Biochemist: The target is a TNase-like domain-containing protein.

Target sequence: MYTYNAQIVDVYDGDTVTAIVDLGFHVQIEIKLRLLGINTPEINSTDSAKAKMARDYLRKLTLNQKVEIQTFKDKAEKYGRYLAIIYIKDQYGNKENVNQMMLNSGYAKEYL

Starting minibinder: MRIKLTAKNIEIIFILDEEGKASLAVIQYPSKDDTEPKIRLTEPLYINKDEFIEMFETIRGNLINIGVVKEDDEVIVQ

The predicted pose of the binder on its target:
Amino acid sequence: MYTYNAQIVDVYDGDTVTAIVDLGFHVQIEIKLRLLGINTPEINSTDSAKAKMARDYLRKLTLNQKVEIQTFKDKAEKYGRYLAIIYIKDQYGNKENVNQMMLNSGYAKEYL
Amino acid sequence: MRIKLTAKNIEIIFILDEEGKASLAVIQYPSKDDTEPKIRLTEPLYINKDEFIEMFETIRGNLINIGVVKEDDEVIVQ
């Protein structure tokens, strides 16, 4: 299990974000992350309204936030996105699984 | 001493000078729809050669664990 501190700097849709990831020694990289295990409608599809609602909810949770990510090196996608689970902290300091929050909201469906 | 790590979309150059000043440049190349590479420079660190090699291996290991770098990606030591 590999976890990293990161900051979300862009949310493209309900399952794709851009993160600046800390590698230690003040070294950072910028990568695109796909939220593992979920799927949301595409922005440019017939379900664009639902896609934008999913994106806006994910933006509310993560955009410009410092987060913790869990990465899965064996599941790279061909578009240079890296699979991740995103964790945020609530107002009491508890870690919340954003991938699960997307499912619980109804904006995302399970994806294997 | 210089270590250059080259992967599909990223290049990292680690430099340790004679005074123990370590610096690092991260160059991220765009995929097909991006226009310009993103370059990140670190603030210098003052470390010895053993610490420099350990830093390189730690950074490389994290990149492998994320999936950005593969174990067989080229490393050139000068």
């Amino acid at each position: 299990m590999y976890t990293y501190n990161a900051q979300i700097v862009d949310v493209y849709d309900g399952d794709t974000v851009t993160a600046i990831v800390d590698l230690g020694f003040h070294v950072q990289i910028e990568i695109k992350l796909r939220l593992l295990g979920i799927n949301t409608p595409e922005i440019n599809s017939t379900d664009s309204a639902k896609a934008k609602m999913a994106r806006d909810y994910l933006r509310k949770l993560t955009l410009n936030q410092k987060v913790e990510i869990q990465t899965f090196k064996d599941k790279a996608e061909k578009y240079g996105r890296y699979l991740a689970i995103i964790y945020i902290k609530d107002q009491y300091g508890n870690k919340e699984n954003v991938n699960q929050m997307m499912l619980n909201s109804g904006y995302a469906k399970e994806y294997l | 001493m210089r270590i250059k790590l080259t992967a599909k979309n990223i290049e990292i150059i680690f430099i340790l000078d004679e005074e123990g000043k370590a610096s690092l440049a991260v160059i991220q190349y765009p995929s097909k729809d991006d226009t310009e590479p993103k370059i990140r420079l670190t603030e210098p660190l003052y470390i010895n050669k053993d610490e420099f090699i350990e830093m390189f291996e730690t950074i490389r290991g994290n990149l492998i664990n994320i999936g950005v770098v593969k174990e067989d990606d080229e490393v050139i030591v000068q």

Structural biologist: All the complexes are computer models, so both the structures and the binding outcomes are predictions rather than measurements.

Biochemist: What does the binder mutation I66Y do?

Structural biologist: I66, on the binder's helix, rests against target Y4, T71 and Y82. The variant scores below the starting design, which remains the parent. Tyrosine trades target Y82 for V21, and the binder shifts, losing the hydrogen bond from its Q28 to the target's E30 backbone. The ring probably needs more room than this site offers.

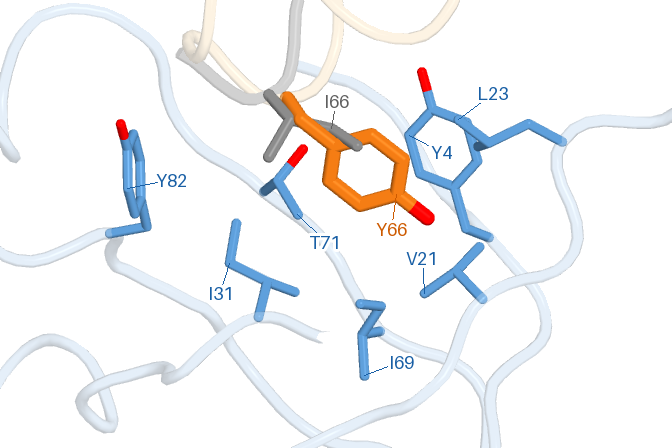
I66Y is shown with the old side chain gray, the new one orange and target residues, including Y4, V21, T71 and Y82, blue. Dashes in these pictures mark polar contacts in a single prediction; the description keeps to bonds found in a majority of the models.

Biochemist: How about K38E+I66L?

Structural biologist: Alongside I66, this changes K38 on binder strand 4, which forms a salt bridge with target E30. The predicted effect is negative. Glutamate puts like charges together, while leucine keeps target Y4 and T71 but misses Y82. Either mutation could be responsible.

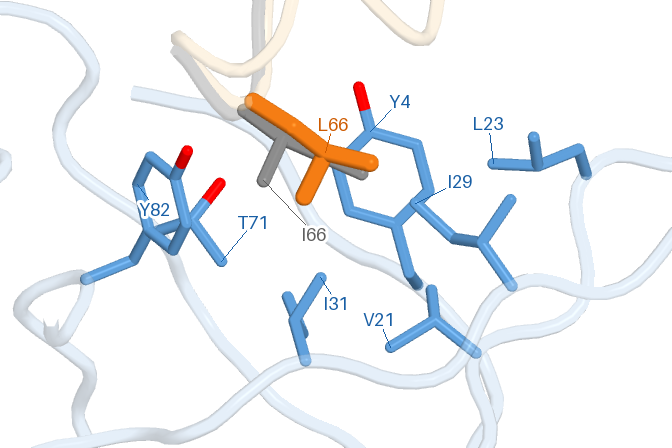
I66L is shown near target Y4, T71 and Y82.

Biochemist: What happens with L63Q?

Structural biologist: L63, on the helix, nestles against target L23 and I29. The calculation strongly disfavors glutamine and finds no reliable placement for the binder. A polar amide is probably costly to bury between those hydrocarbon side chains.

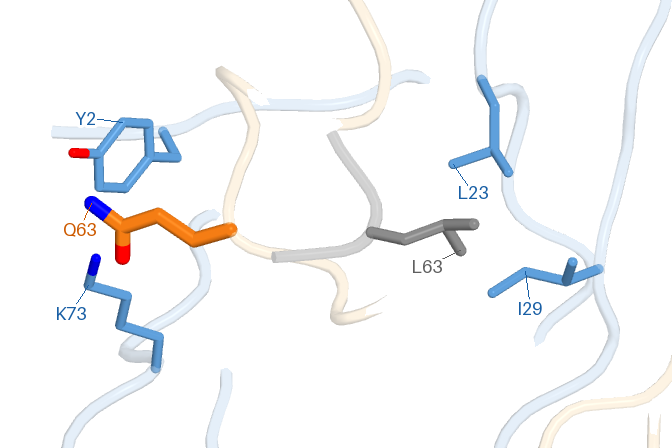
L63Q is overlaid on the parent's pose near target L23 and I29.

Biochemist: And L63G?

Structural biologist: That removes the side chain touching target L23 and I29 altogether. It scores far below the parent, with the binder's position uncertain. Glycine likely leaves a cavity and may also loosen the helix.

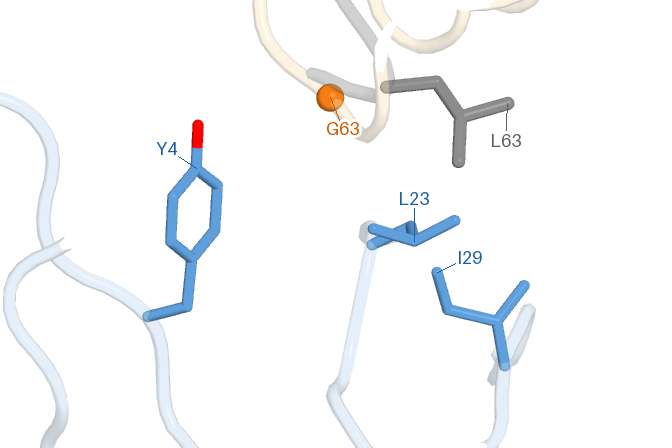
L63G is overlaid on the parent's pose beside target Y4, L23 and I29.

Biochemist: What about I59R+I66N?

Structural biologist: Both sit on the helix: I59 contacts target L23, F25 and V27, and I66 meets target Y4, T71 and Y82. The predicted effect is strongly negative, and no dependable complex emerges. Charged and polar groups presumably suit these largely nonpolar surfaces poorly, though their separate costs are unknown.

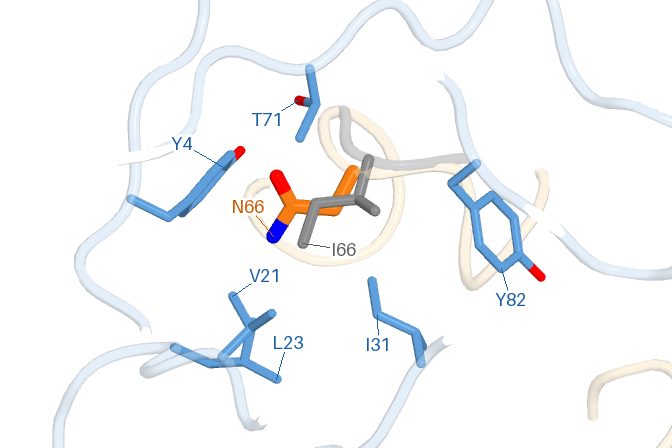
I66N is overlaid on the parent's pose near target Y4, T71 and Y82.

Biochemist: How does I12L+D34S fare?

Structural biologist: I12 lies on binder strand 2 and D34 in a loop, neither in consistent contact with the target. This variant scores above the parent and takes its place. The new residues make no lasting target contact either, so the contacts don't explain the gain, and neither mutation can be credited alone.

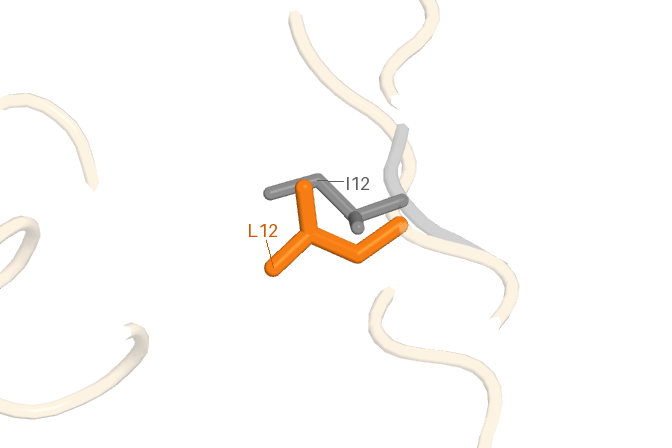
I12L is shown with no target residue close enough to draw.

Biochemist: What does V68R do?

Structural biologist: V68, in the loop after the helix, leans on target Y82. Arginine is heavily disfavored by the calculation. It still reaches that tyrosine, but binder I66 no longer does. A long, charged side chain may disturb the neighboring packing, although the contact change is modest for so large a drop.

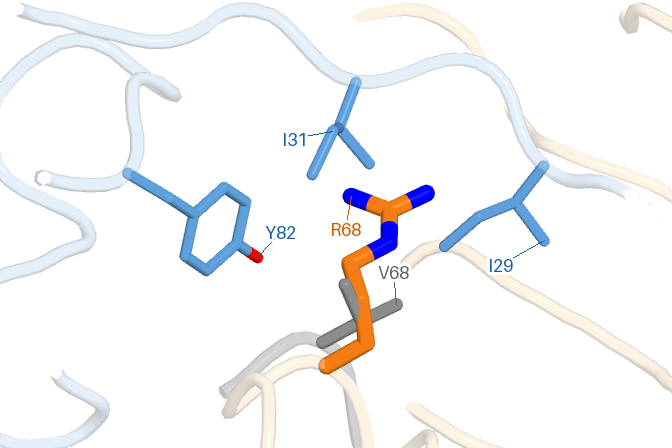
V68R is shown with target I29, I31 and Y82.

Biochemist: And L45W?

Structural biologist: L45, on binder strand 5, only grazes target F25 and H26 in the parent. Tryptophan scores below leucine. It finds no steady partner on the target, so its extra hydrophobic surface apparently goes unused.

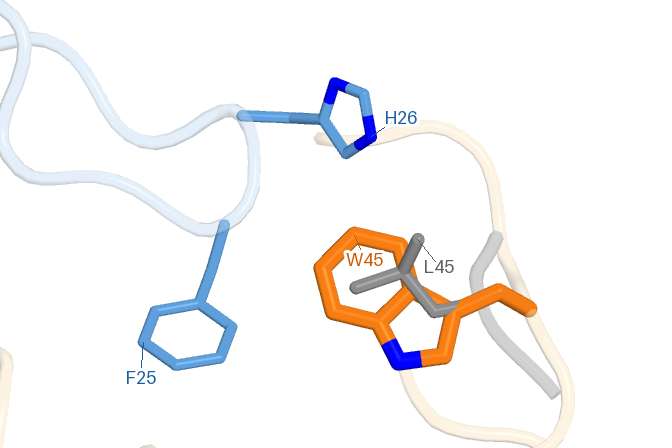
L45W is shown beside target F25 and H26.

Biochemist: What comes of K38P+L45E?

Structural biologist: Binder K38 pairs with target E30, and binder L45 skims target F25 and H26. Together the mutations have a negative predicted effect. Proline gives up the salt bridge, glutamate merely brushes target H26, and binder Q28 loses target I29. Proline also lacks a backbone NH and might distort the strand, but the two effects can't be separated.

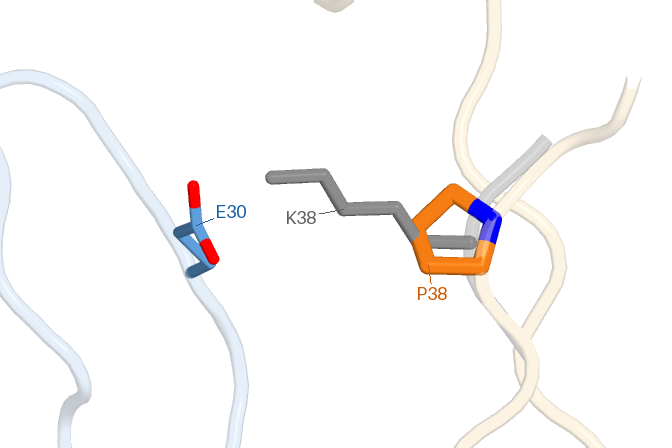
K38P is shown near target E30.

Biochemist: How about R40Q+I66N?

Structural biologist: R40, on binder strand 4, also forms a salt bridge with target E30, while I66 covers target Y4, T71 and Y82. The variant scores far below the parent and cannot be placed with confidence. Both variants containing I66N behave this way, which suggests that position needs a hydrophobic residue, though neither isolates it.

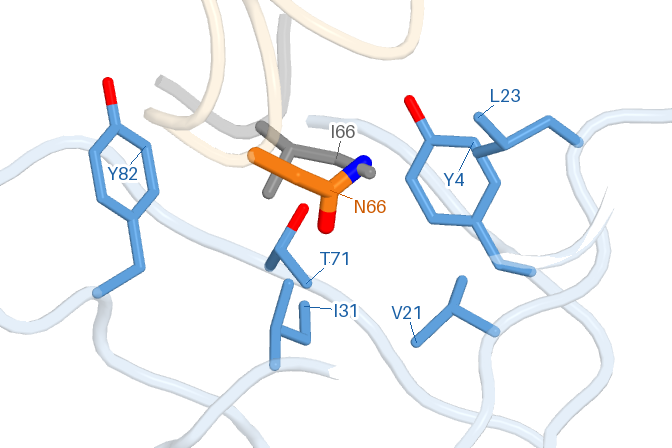
I66N is shown among target Y4, T71 and Y82.

Biochemist: What happens with G67A?

Structural biologist: G67, in the loop just past the helix, has only a glancing contact with target Y82. The calculation strongly disfavors alanine. It settles against that tyrosine, but binder V68 loses its own contact there, binder L63 leaves target I29, and binder N62 loses a backbone hydrogen bond to target Y4. Glycine may permit a turn that alanine strains.

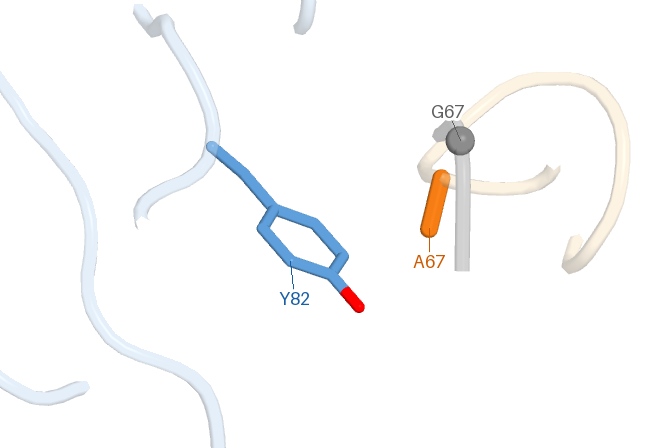
G67A is shown next to target Y82.

Biochemist: And N62W?

Structural biologist: N62, on the helix, lies against target Y4, hydrogen-bonds to it through its own backbone, and also bonds to the target's L23 backbone. The predicted effect is negative. Tryptophan spreads across target Y4, V21, L23, I29 and I31, but those hydrogen bonds vanish and the binder shifts, breaking its K38 salt bridge. Broader hydrophobic contact seems not to repay the lost polar interactions.

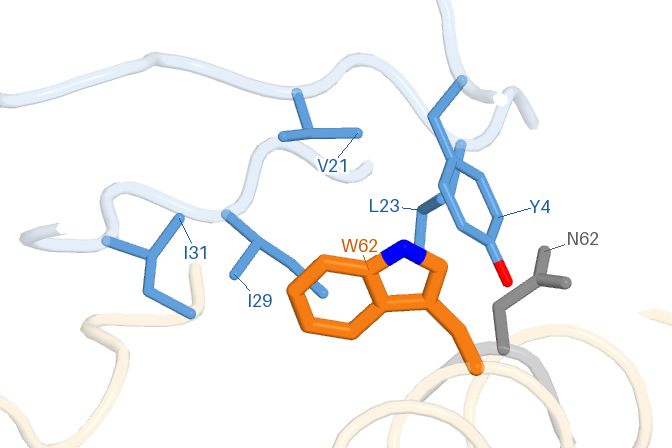
N62W is shown with target Y4, V21, L23, I29 and I31.

Biochemist: What does R40K+N65H do?

Structural biologist: Binder R40 pairs with target E30, and N65, on the helix, touches target Y2. This combination scores below the parent. Histidine keeps that contact and adds a hydrogen bond to it, while lysine, though still positive, loses the salt bridge and just grazes target Q28. Which change carries the cost is unclear.

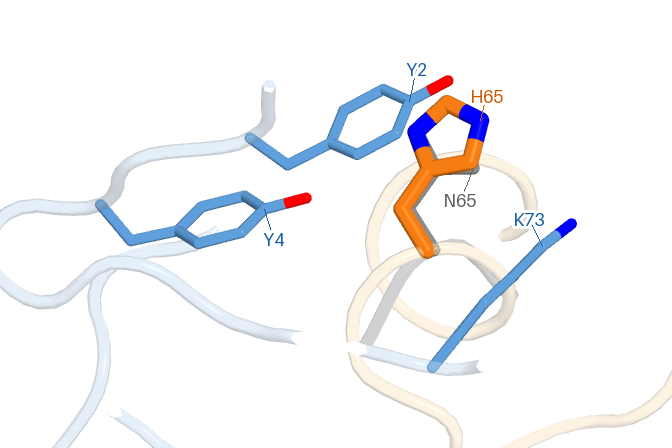
N65H is shown near target Y2, Y4 and K73.

Biochemist: How about L24V?

Structural biologist: L24, on binder strand 3, scarcely reaches target V27 in the parent. Valine is favored by the calculation, and this variant becomes the parent. It sits snugly on target V27, binder T42 gains contact with target H26, and binder E43 makes a backbone hydrogen bond to that histidine. Binder Q28 also packs against target E30, although binder N62 loses its bond to target Y4. Compact, beta-branched valine suits strands and may let this edge settle closer.

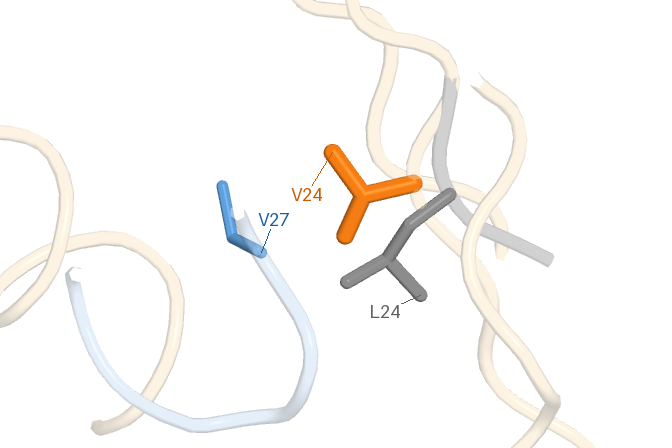
L24V is shown beside target V27.

Biochemist: What comes of V24D+I59D?

Structural biologist: Both binder residues contact target V27, and I59 also meets target L23 and F25. The predicted effect is sharply negative, leaving no trustworthy binding arrangement. Burying carboxylates on this greasy patch would probably strip them of water without offering compensating charges.

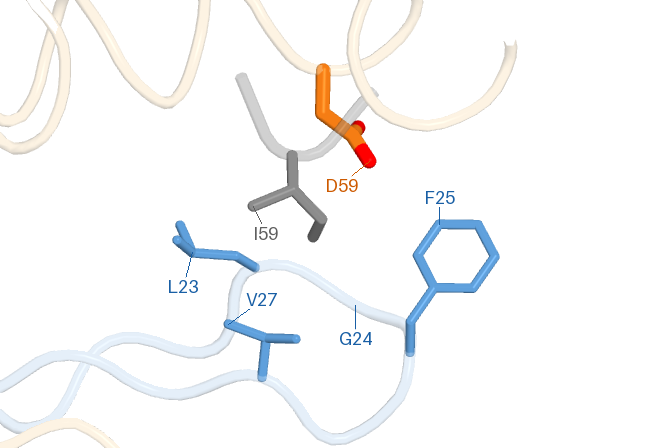
I59D is overlaid on the parent's pose near target L23, G24, F25 and V27.

Biochemist: And R40N?

Structural biologist: This replaces the arginine paired with target E30, and it scores about level with the parent. Asparagine has no persistent target contact, so that salt bridge looks dispensable, perhaps because binder K38 serves the same glutamate. That casts suspicion on I66N and N65H in the earlier pairs, without proving their role.

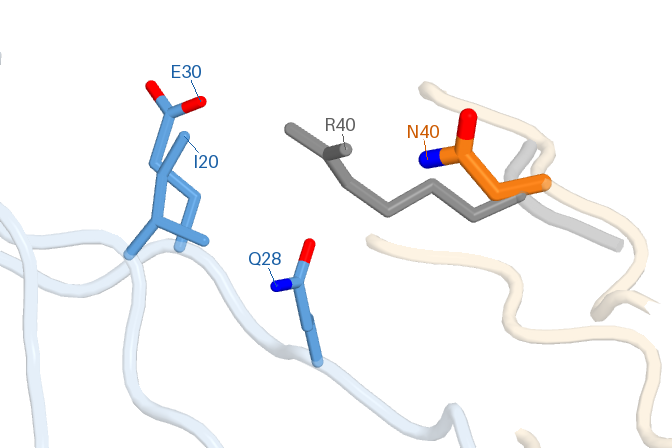
R40N is shown with target I20, Q28 and E30.

Biochemist: What does L63W do?

Structural biologist: It enlarges the helix residue facing target L23 and I29. The variant scores far below the parent. Tryptophan keeps both contacts, but binder T42, E43 and L45 all let go of target H26. Its bulk may lever that side of the interface away.

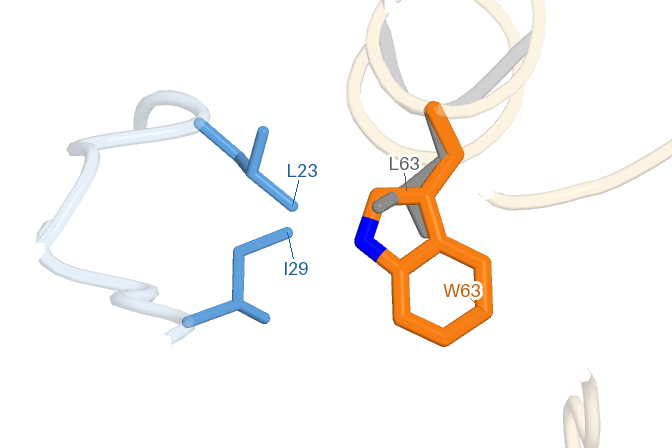
L63W is shown against target L23 and I29.

Biochemist: How does I64L fare?

Structural biologist: I64, on the helix, lightly brushes target K73. The predicted effect is essentially neutral, and the parent stays. Leucine makes the same faint contact, consistent with a conservative swap at the rim of the interface.

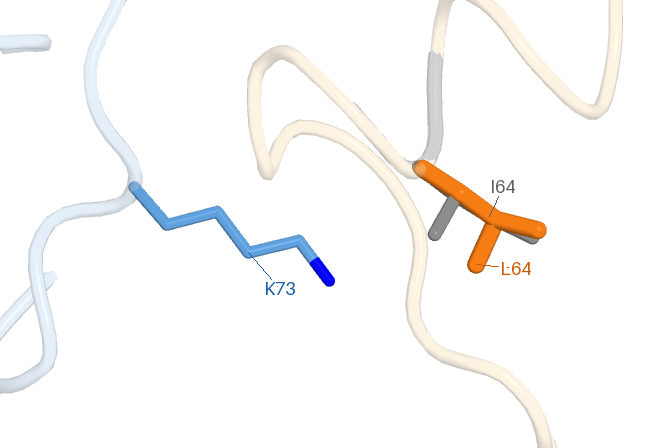
I64L is shown near target K73.

Biochemist: What about L63F?

Structural biologist: Again the leucine on target L23 and I29 is replaced. Phenylalanine is disfavored by the calculation. It holds both and adds target V27, yet binder T42 and E43 lose target H26, and binder L45 loses target F25. As with tryptophan, a larger ring appears to spoil the fit elsewhere.

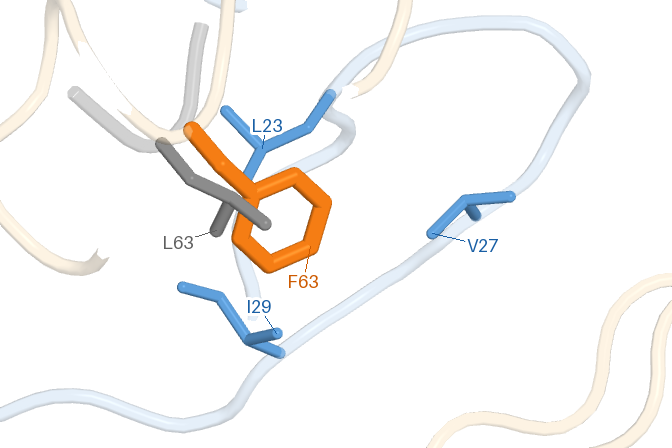
L63F is shown with target L23, V27 and I29.

Biochemist: Which design is best overall?

Structural biologist: The one carrying I12L+L24V+D34S. It scores far above the starting design, and its interface is predicted with confidence.

Final sequence: MRIKLTAKNIELIFILDEEGKASVAVIQYPSKDSTEPKIRLTEPLYINKDEFIEMFETIRGNLINIGVVKEDDEVIVQ

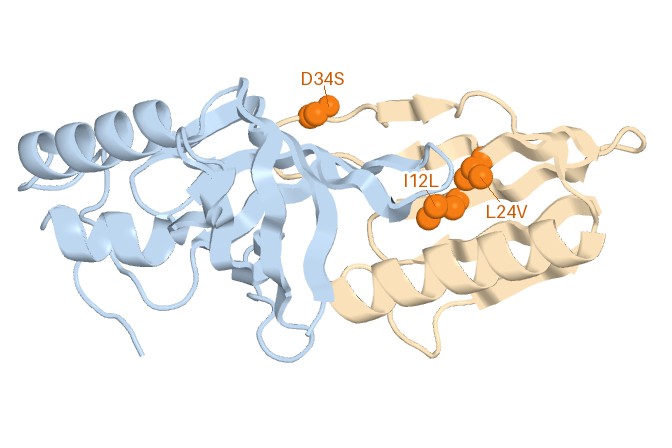
The final complex is shown with the target pale blue, the binder pale orange and the side chains of I12L, L24V and D34S as orange spheres.

Biochemist: So what does this target want from a binder?

Structural biologist: The predictions favor closely fitted aliphatic side chains over the target's L23, F25, V27 and I29. Binder I59 and L63 supply the center, with V24, L45, M55 and T58 around them. Leucine at 63 outperforms the polar, tiny and aromatic replacements tried, and valine is preferred to leucine at 24. Nearby, binder I66 covers target Y4, T71 and Y82, helped at Y82 by binder V68, with glycine favored at 67.

Polar contacts frame that core. Binder Q28 and N62 offer amides to the target backbone at E30 and L23, and the binder's E43 backbone bonds to target H26. Binder K38 and R40 pair with target E30, although R40 can give way to asparagine, and binder E71 pairs with target K73. Away from the interface, binder L12 and S34 are favored as a pair.

The calculation disfavors variants that put charged or polar groups at binder positions 24, 59, 63, 66 or 68, or large rings at 45, 62, 63 or 66. On this target, a side chain that reaches more residues often costs contacts elsewhere, so the predictions favor fit over bulk.